The starting design is a 114-residue nanobody modelled against a histidine kinase from Halobacteriales, possibly a single domain of it. Its CDR2 lies across a hydrophobic patch ringed by acidic residues, with CDR1, CDR3 and some framework at the edges.

Target: MSGDEAADATDELARLRATSDWLERALAASDTYAWNWDLETDTVERHPSFEELFGLDAEELEPLFENFFDRVRPEDREAVEAAFEAAAEEGSTYEVQYAIRTGDGSWGWLDGRGEVVTDEDGEPTRVLGTTRRIPGPENA

Starting nanobody: QVQLVESGGGLVQAEGSLRLSCLVSGDISGFLSIGWYRQAPGKQREFVARIIFKSFTVYADSVRGRFTISKDNSKKTLYLQMGSLQPEDTAVYYCRLDVDDLYWGQGTQVTVSS

Structure prediction before any mutation:
Amino acid sequence: MSGDEAADATDELARLRATSDWLERALAASDTYAWNWDLETDTVERHPSFEELFGLDAEELEPLFENFFDRVRPEDREAVEAAFEAAAEEGSTYEVQYAIRTGDGSWGWLDGRGEVVTDEDGEPTRVLGTTRRIPGPENA
Amino acid sequence: QVQLVESGGGLVQAEGSLRLSCLVSGDISGFLSIGWYRQAPGKQREFVARIIFKSFTVYADSVRGRFTISKDNSKKTLYLQMGSLQPEDTAVYYCRLDVDDLYWGQGTQVTVSS
């Protein structure tokens, strides 16, 4: 890689980091984070950091989807599963509201929305979406 | 505790087929996913296929269209139907269950001759 090519790559990286930063700030302002669930590795990448949003740090929601799913309120798990399976089968928008156990042990209510991403052969490879904190049901 | 026992491996000619089985013993209620991984000599273990939840299947690019994962809950058995086998599919195939912890089987050898 020449010096000009190295300098161009460094400028592009700085631009991408700046774009990522303002996008994360915009999402956080709406009590929202974006997520990317890689179905092959079973890992979830989340942006922005959700420590301030949900009372959990990144280490408590390790990248594995199972660590998140274990925090979902047991009576909501079937609905979450059904929403993902329906979105995958129909190619439609995933949407479900549910509660998770937060860092202080209380329930936090969430609205998850996303889509199943497929490859050129129509096979699911990822699920992309957002999750926003919402008020729970009245006196739920 | 959970134990996984793979079977069905063997020697097969290129373009041939094999069906692998993974018998799951113990309590498997509430598992998140179950699937197959493989490891060729001198290489890292790689993902092959997985069932997430009840029926949400995911395949590695290298096996899509040739392999089919399925399970029979009444028999507590996970299957991998492998078709159009190539020498590059030669590996030890492992069953993995993801519930409270990760559980691995001991593996079954698949050898595809050219």

All structures are computed, and each mutation's effect is inferred from the predicted interface, not measured. Numbering runs sequentially along each chain, without an antibody scheme. Each design is made from the best so far, called the parent sequence.

Nanobody R50 hydrogen-bonds to the backbone of target L39 and E40. Does the R50W variant gain or lose affinity?

Prediction: It loses a great deal, and no reliable binding pose emerges. Tryptophan probably cannot reproduce arginine's long reach to the backbone.

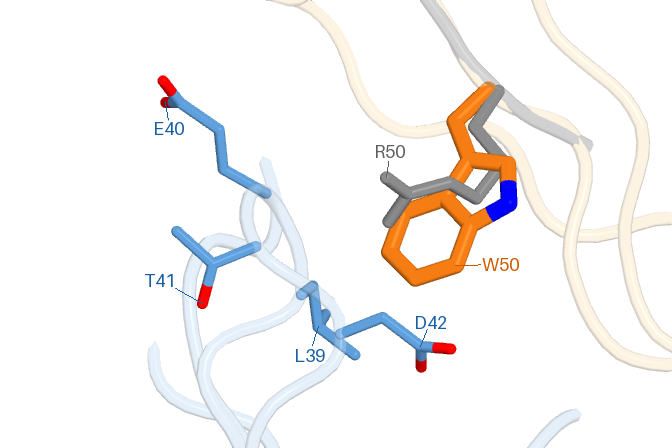
R50W overlaid on the parent's pose, with the old side chain gray, the new one orange and target L39, E40, T41 and D42 blue. These views use one predicted model apiece and draw its polar contacts as dashes; some don't hold up in repeat predictions, and the text doesn't count them.

In CDR2, F53 rests against target F65, F69, E81, F84 and E85. Does F53T improve binding?

Prediction: No, it makes binding far worse, leaving the nanobody's placement uncertain. Threonine is likely too small and polar for this aromatic cluster.

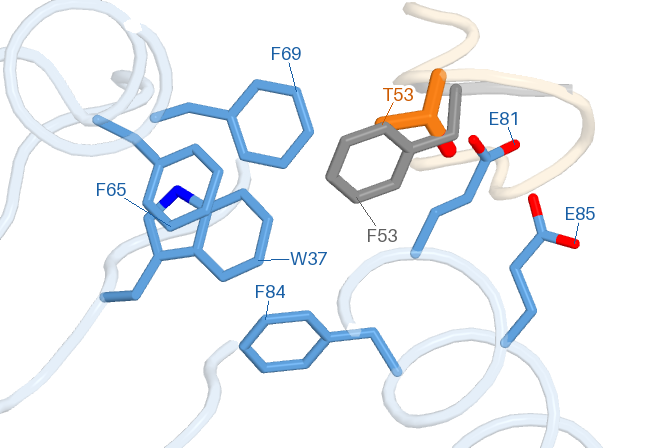
F53T overlaid on the parent's pose, near target F65, F69 and F84.

Nanobody F56 touches target L39, A88 and P124, while D98 in CDR3 lies near target D42 and E66. Would I regret ordering F56E with D98E?

Prediction: Probably; binding gets much worse, with no convincing pose. Burying a charge at position 56 is a plausible cause, though the two mutations are not separated.

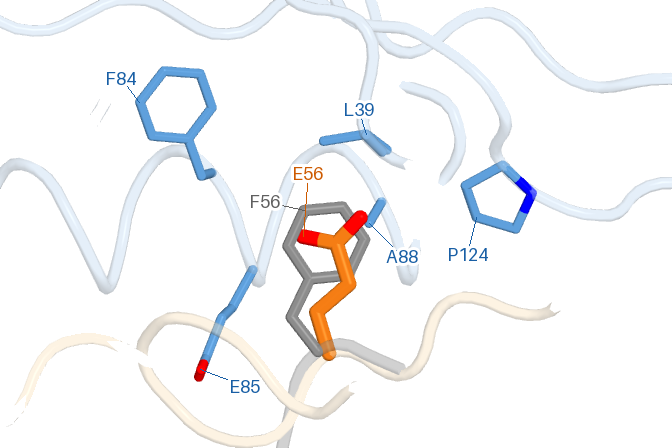
F56E overlaid on the parent's pose, near target L39, A88 and P124.

D98K alone changes that CDR3 aspartate beside target D42 and E66. Is affinity gained or lost?

Prediction: It is gained. K98 lies against target E66 and forms a salt bridge with D70, while nanobody R96 also pairs with E66. Repulsion appears to give way to attraction, and D98K enters the parent sequence.

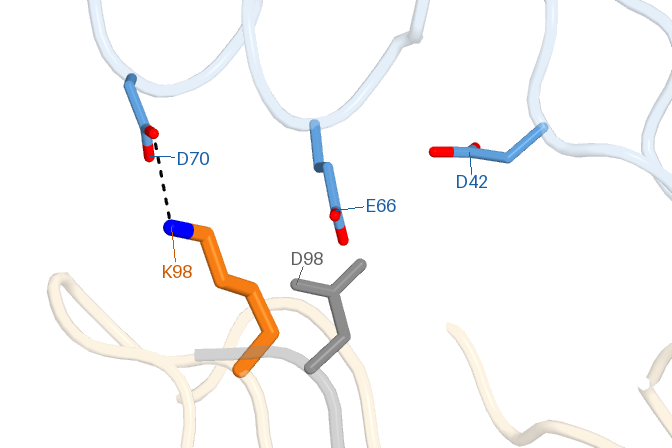
D98K beside target D42, E66 and D70.

In CDR2, I52 leans on target W37. Does I52F improve binding?

Prediction: No, binding is far worse, and the complex has no dependable arrangement. The rigid ring may not fit where isoleucine does.

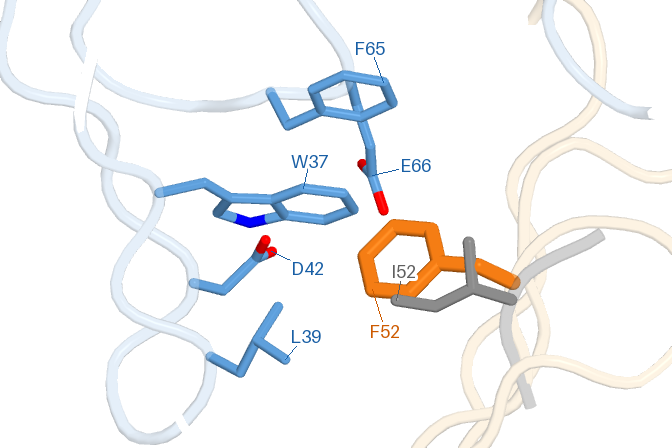
I52F near target W37, L39 and F65.

Nanobody V58, also in CDR2, contacts target L39. Is V58L something I'd regret ordering?

Prediction: Probably; binding falls sharply, and no clear pose remains. Both residues are hydrophobic, so leucine's extra length or different branching is the likely problem.

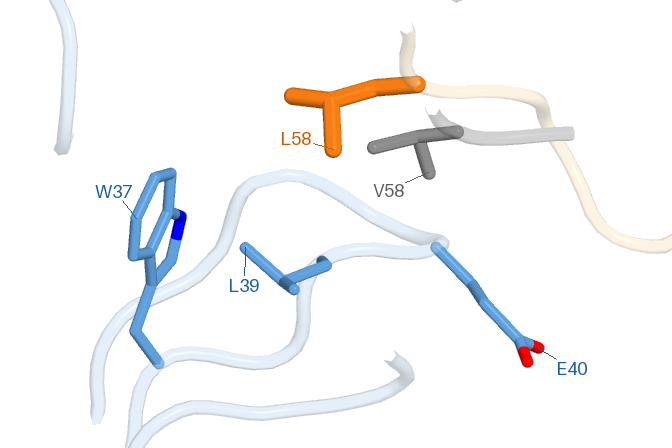
V58L near target W37, L39 and E40.

G30 in CDR1 makes no consistent contact with the target. Does G30R gain or lose affinity?

Prediction: It gains affinity and is kept. R30 forms a salt bridge with target E78, though simply replacing a flexible glycine could also help.

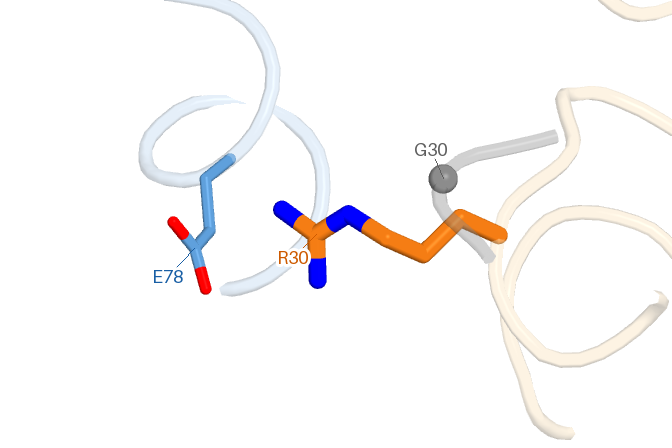
G30R with target E78.

Nanobody R30 now pairs with target E78, and F56 touches target L39, F84, E85, A88, V116 and P124. Does R30V with F56M improve binding?

Prediction: No, it makes binding worse. V30 loses the salt bridge, and M56 retains only target F84 and A88. Either mutation could be responsible.

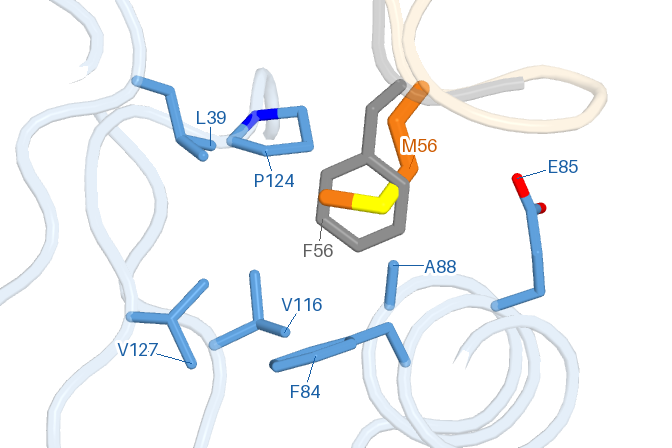
F56M among target L39, F84, A88 and P124.

F56D puts aspartate in that same site by target L39, F84 and A88. Would I regret ordering it?

Prediction: Probably; binding is much weaker, without a credible pose. A short, charged side chain likely pays heavily for leaving water to enter this hydrophobic pocket.

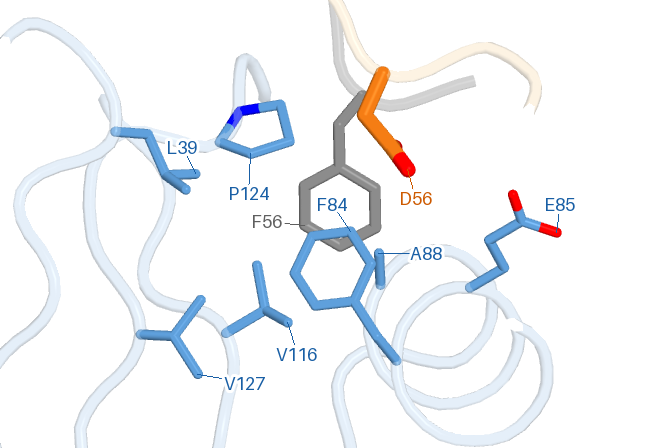
F56D among target L39, F84, E85 and A88.

Y59 in CDR2 grazes target E40, and V99 in CDR3 grazes target D70. Does combining Y59R and V99S raise or lower affinity?

Prediction: It raises affinity, and both join the parent sequence. R59 forms a salt bridge with target E123, S99 still only brushes D70, and nanobody R30 loses its bridge to E78. The new charge pair may explain the gain, but neither mutation is tested alone.

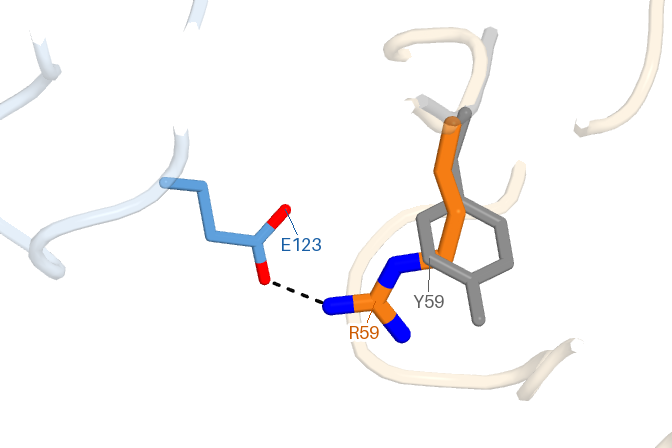
Y59R with target E123.

Nanobody K98 lies against target E66 and pairs with D70. Does K98H improve binding?

Prediction: No, it makes binding far worse. H98 scarcely reaches E66 and has no bridge to D70. The bridges from nanobody R96 and D100 to target E66 and R77 also disappear. Histidine, shorter and mostly uncharged, seems unable to support this network.

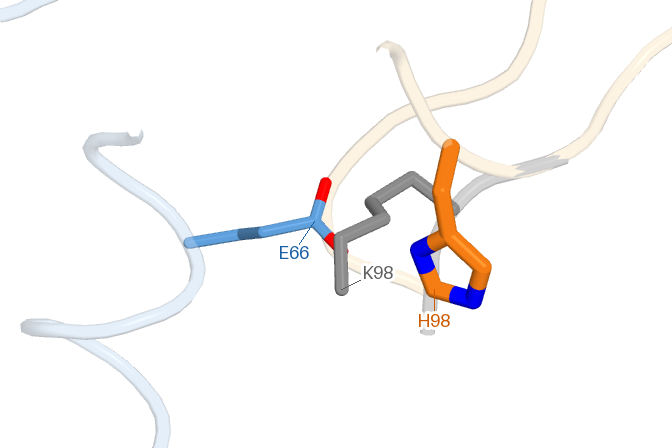
K98H near target E66, with the parent overlaid on the new pose.

Nanobody V58 now touches target L39 and E40. Is V58T a mutation I'd regret?

Prediction: Probably; binding gets worse. T58 still contacts L39 and even hydrogen-bonds to its backbone, so the contacts do not readily explain the loss. Partly burying a hydroxyl may cost more than the bond returns.

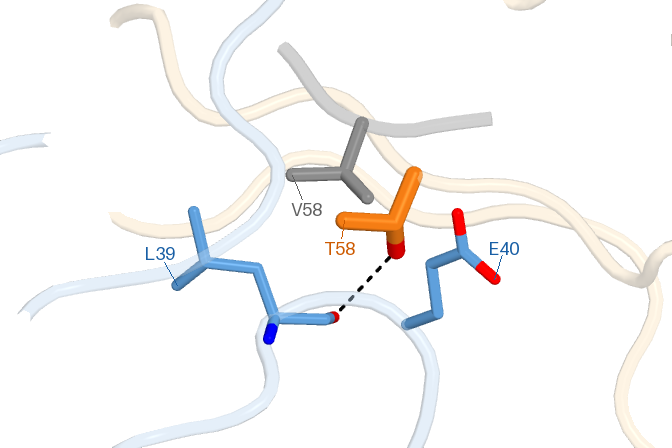
V58T beside target L39 and E40.

In the parent sequence, F56 sits against target L39, A88, V116 and P124. Does F56W gain or lose affinity?

Prediction: It gains affinity and is carried forward. W56 keeps those contacts and adds target W37, F84 and V127, although nanobody F53 loses touch with target F69. The larger ring plausibly fits the pocket more snugly.

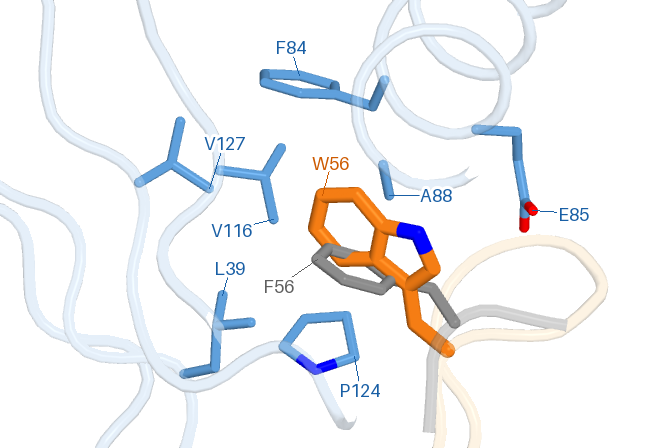
F56W among target L39, F84, V116 and V127.

Nanobody W56 now spans the target pocket from W37 and L39 to F84 and V127. Does W56I improve binding?

Prediction: No, it's roughly neutral, so W56 stays. I56 touches target F84, E85, A88 and P124, while nanobody F53 trades target W37 for F69. Hydrophobic fit apparently matters more than size alone.

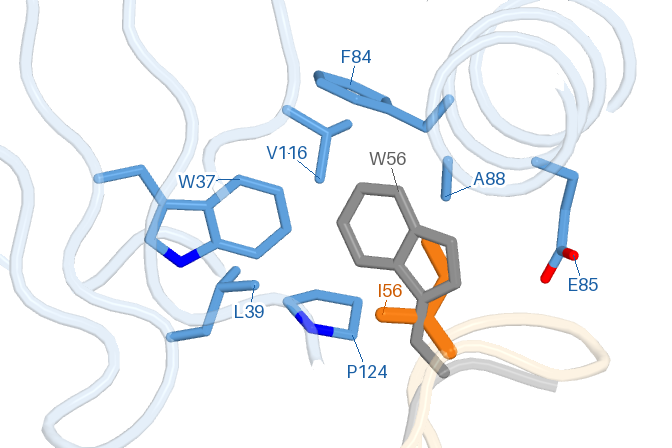
W56I among target F84, E85, A88 and P124.

Nanobody R30 pairs with target E81 in the current parent sequence. Would I regret ordering R30S?

Prediction: Not really; binding is about the same, and R30 is retained. S30 makes no lasting contact, which suggests that the salt bridge is dispensable and the earlier gain may have come from replacing glycine.

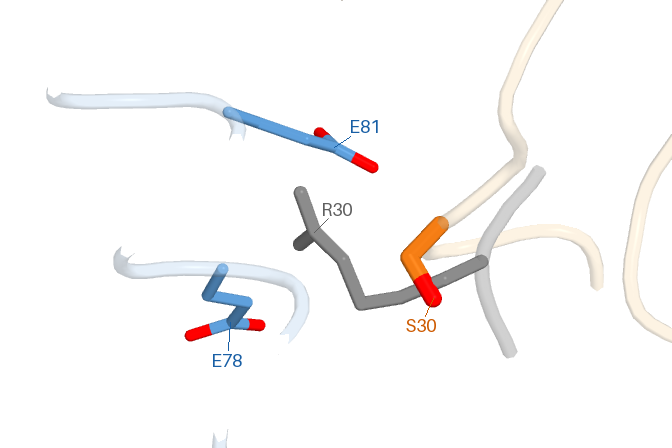
R30S near target E78 and E81.

Nanobody R50 still bonds to the backbone of target L39 and E40, and W56 fills the pocket around target F84. Do R50H and W56F together gain or lose affinity?

Prediction: They lose affinity. H50 hydrogen-bonds to target D42 instead, F56 keeps tryptophan's partners, and neighbouring contacts shift, with nanobody F47 leaving target E40. The lost backbone bonds may matter, but W56F also undoes an earlier gain, so the blame cannot be assigned.

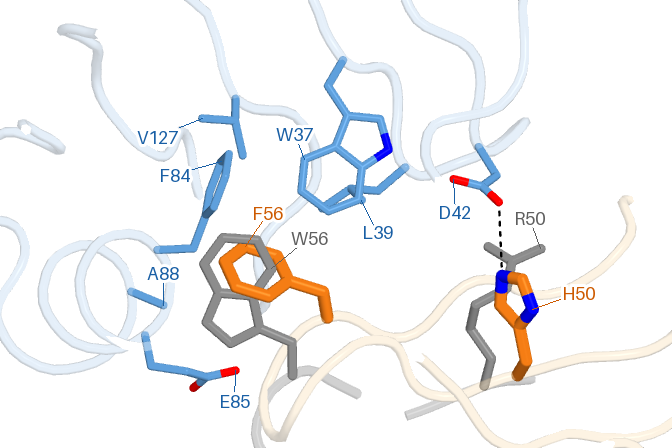
R50H and W56F near target W37, L39, D42 and F84.

The best design carries G30R, F56W, Y59R, D98K and V99S. It is predicted to bind far better than the starting nanobody, through a confidently modelled interface.

Final nanobody: QVQLVESGGGLVQAEGSLRLSCLVSGDISRFLSIGWYRQAPGKQREFVARIIFKSWTVRADSVRGRFTISKDNSKKTLYLQMGSLQPEDTAVYYCRLKSDDLYWGQGTQVTVSS

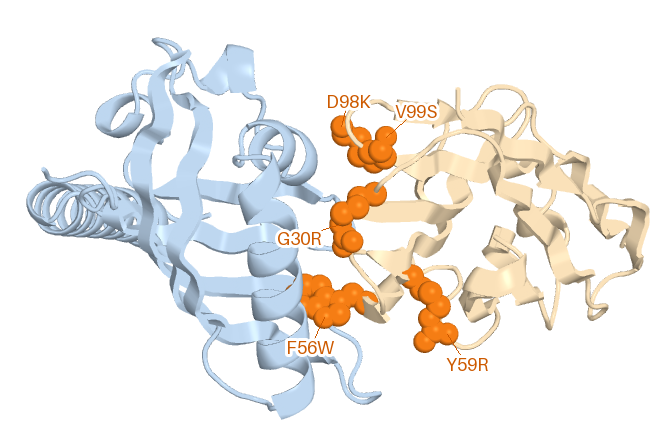
The final complex, with the target pale blue, the nanobody pale orange and the mutated side chains as orange spheres.

What does this target want from a binder? The predictions favor a closely fitted hydrophobic CDR2 over target W37, L39, F65 and F84. On the nanobody, that means isoleucine at 52, phenylalanine at 53, tryptophan or isoleucine at 56 and valine at 58, with R50 reaching the target backbone. Along the acidic rim they favor positive charge, most clearly lysine at 98 and possibly arginine at 59, while position 30 accepts serine as readily as arginine. They argue against acidic residues at 56, aspartate or histidine at 98, threonine at 53 or 58, and added bulk at 50, 52 or 58.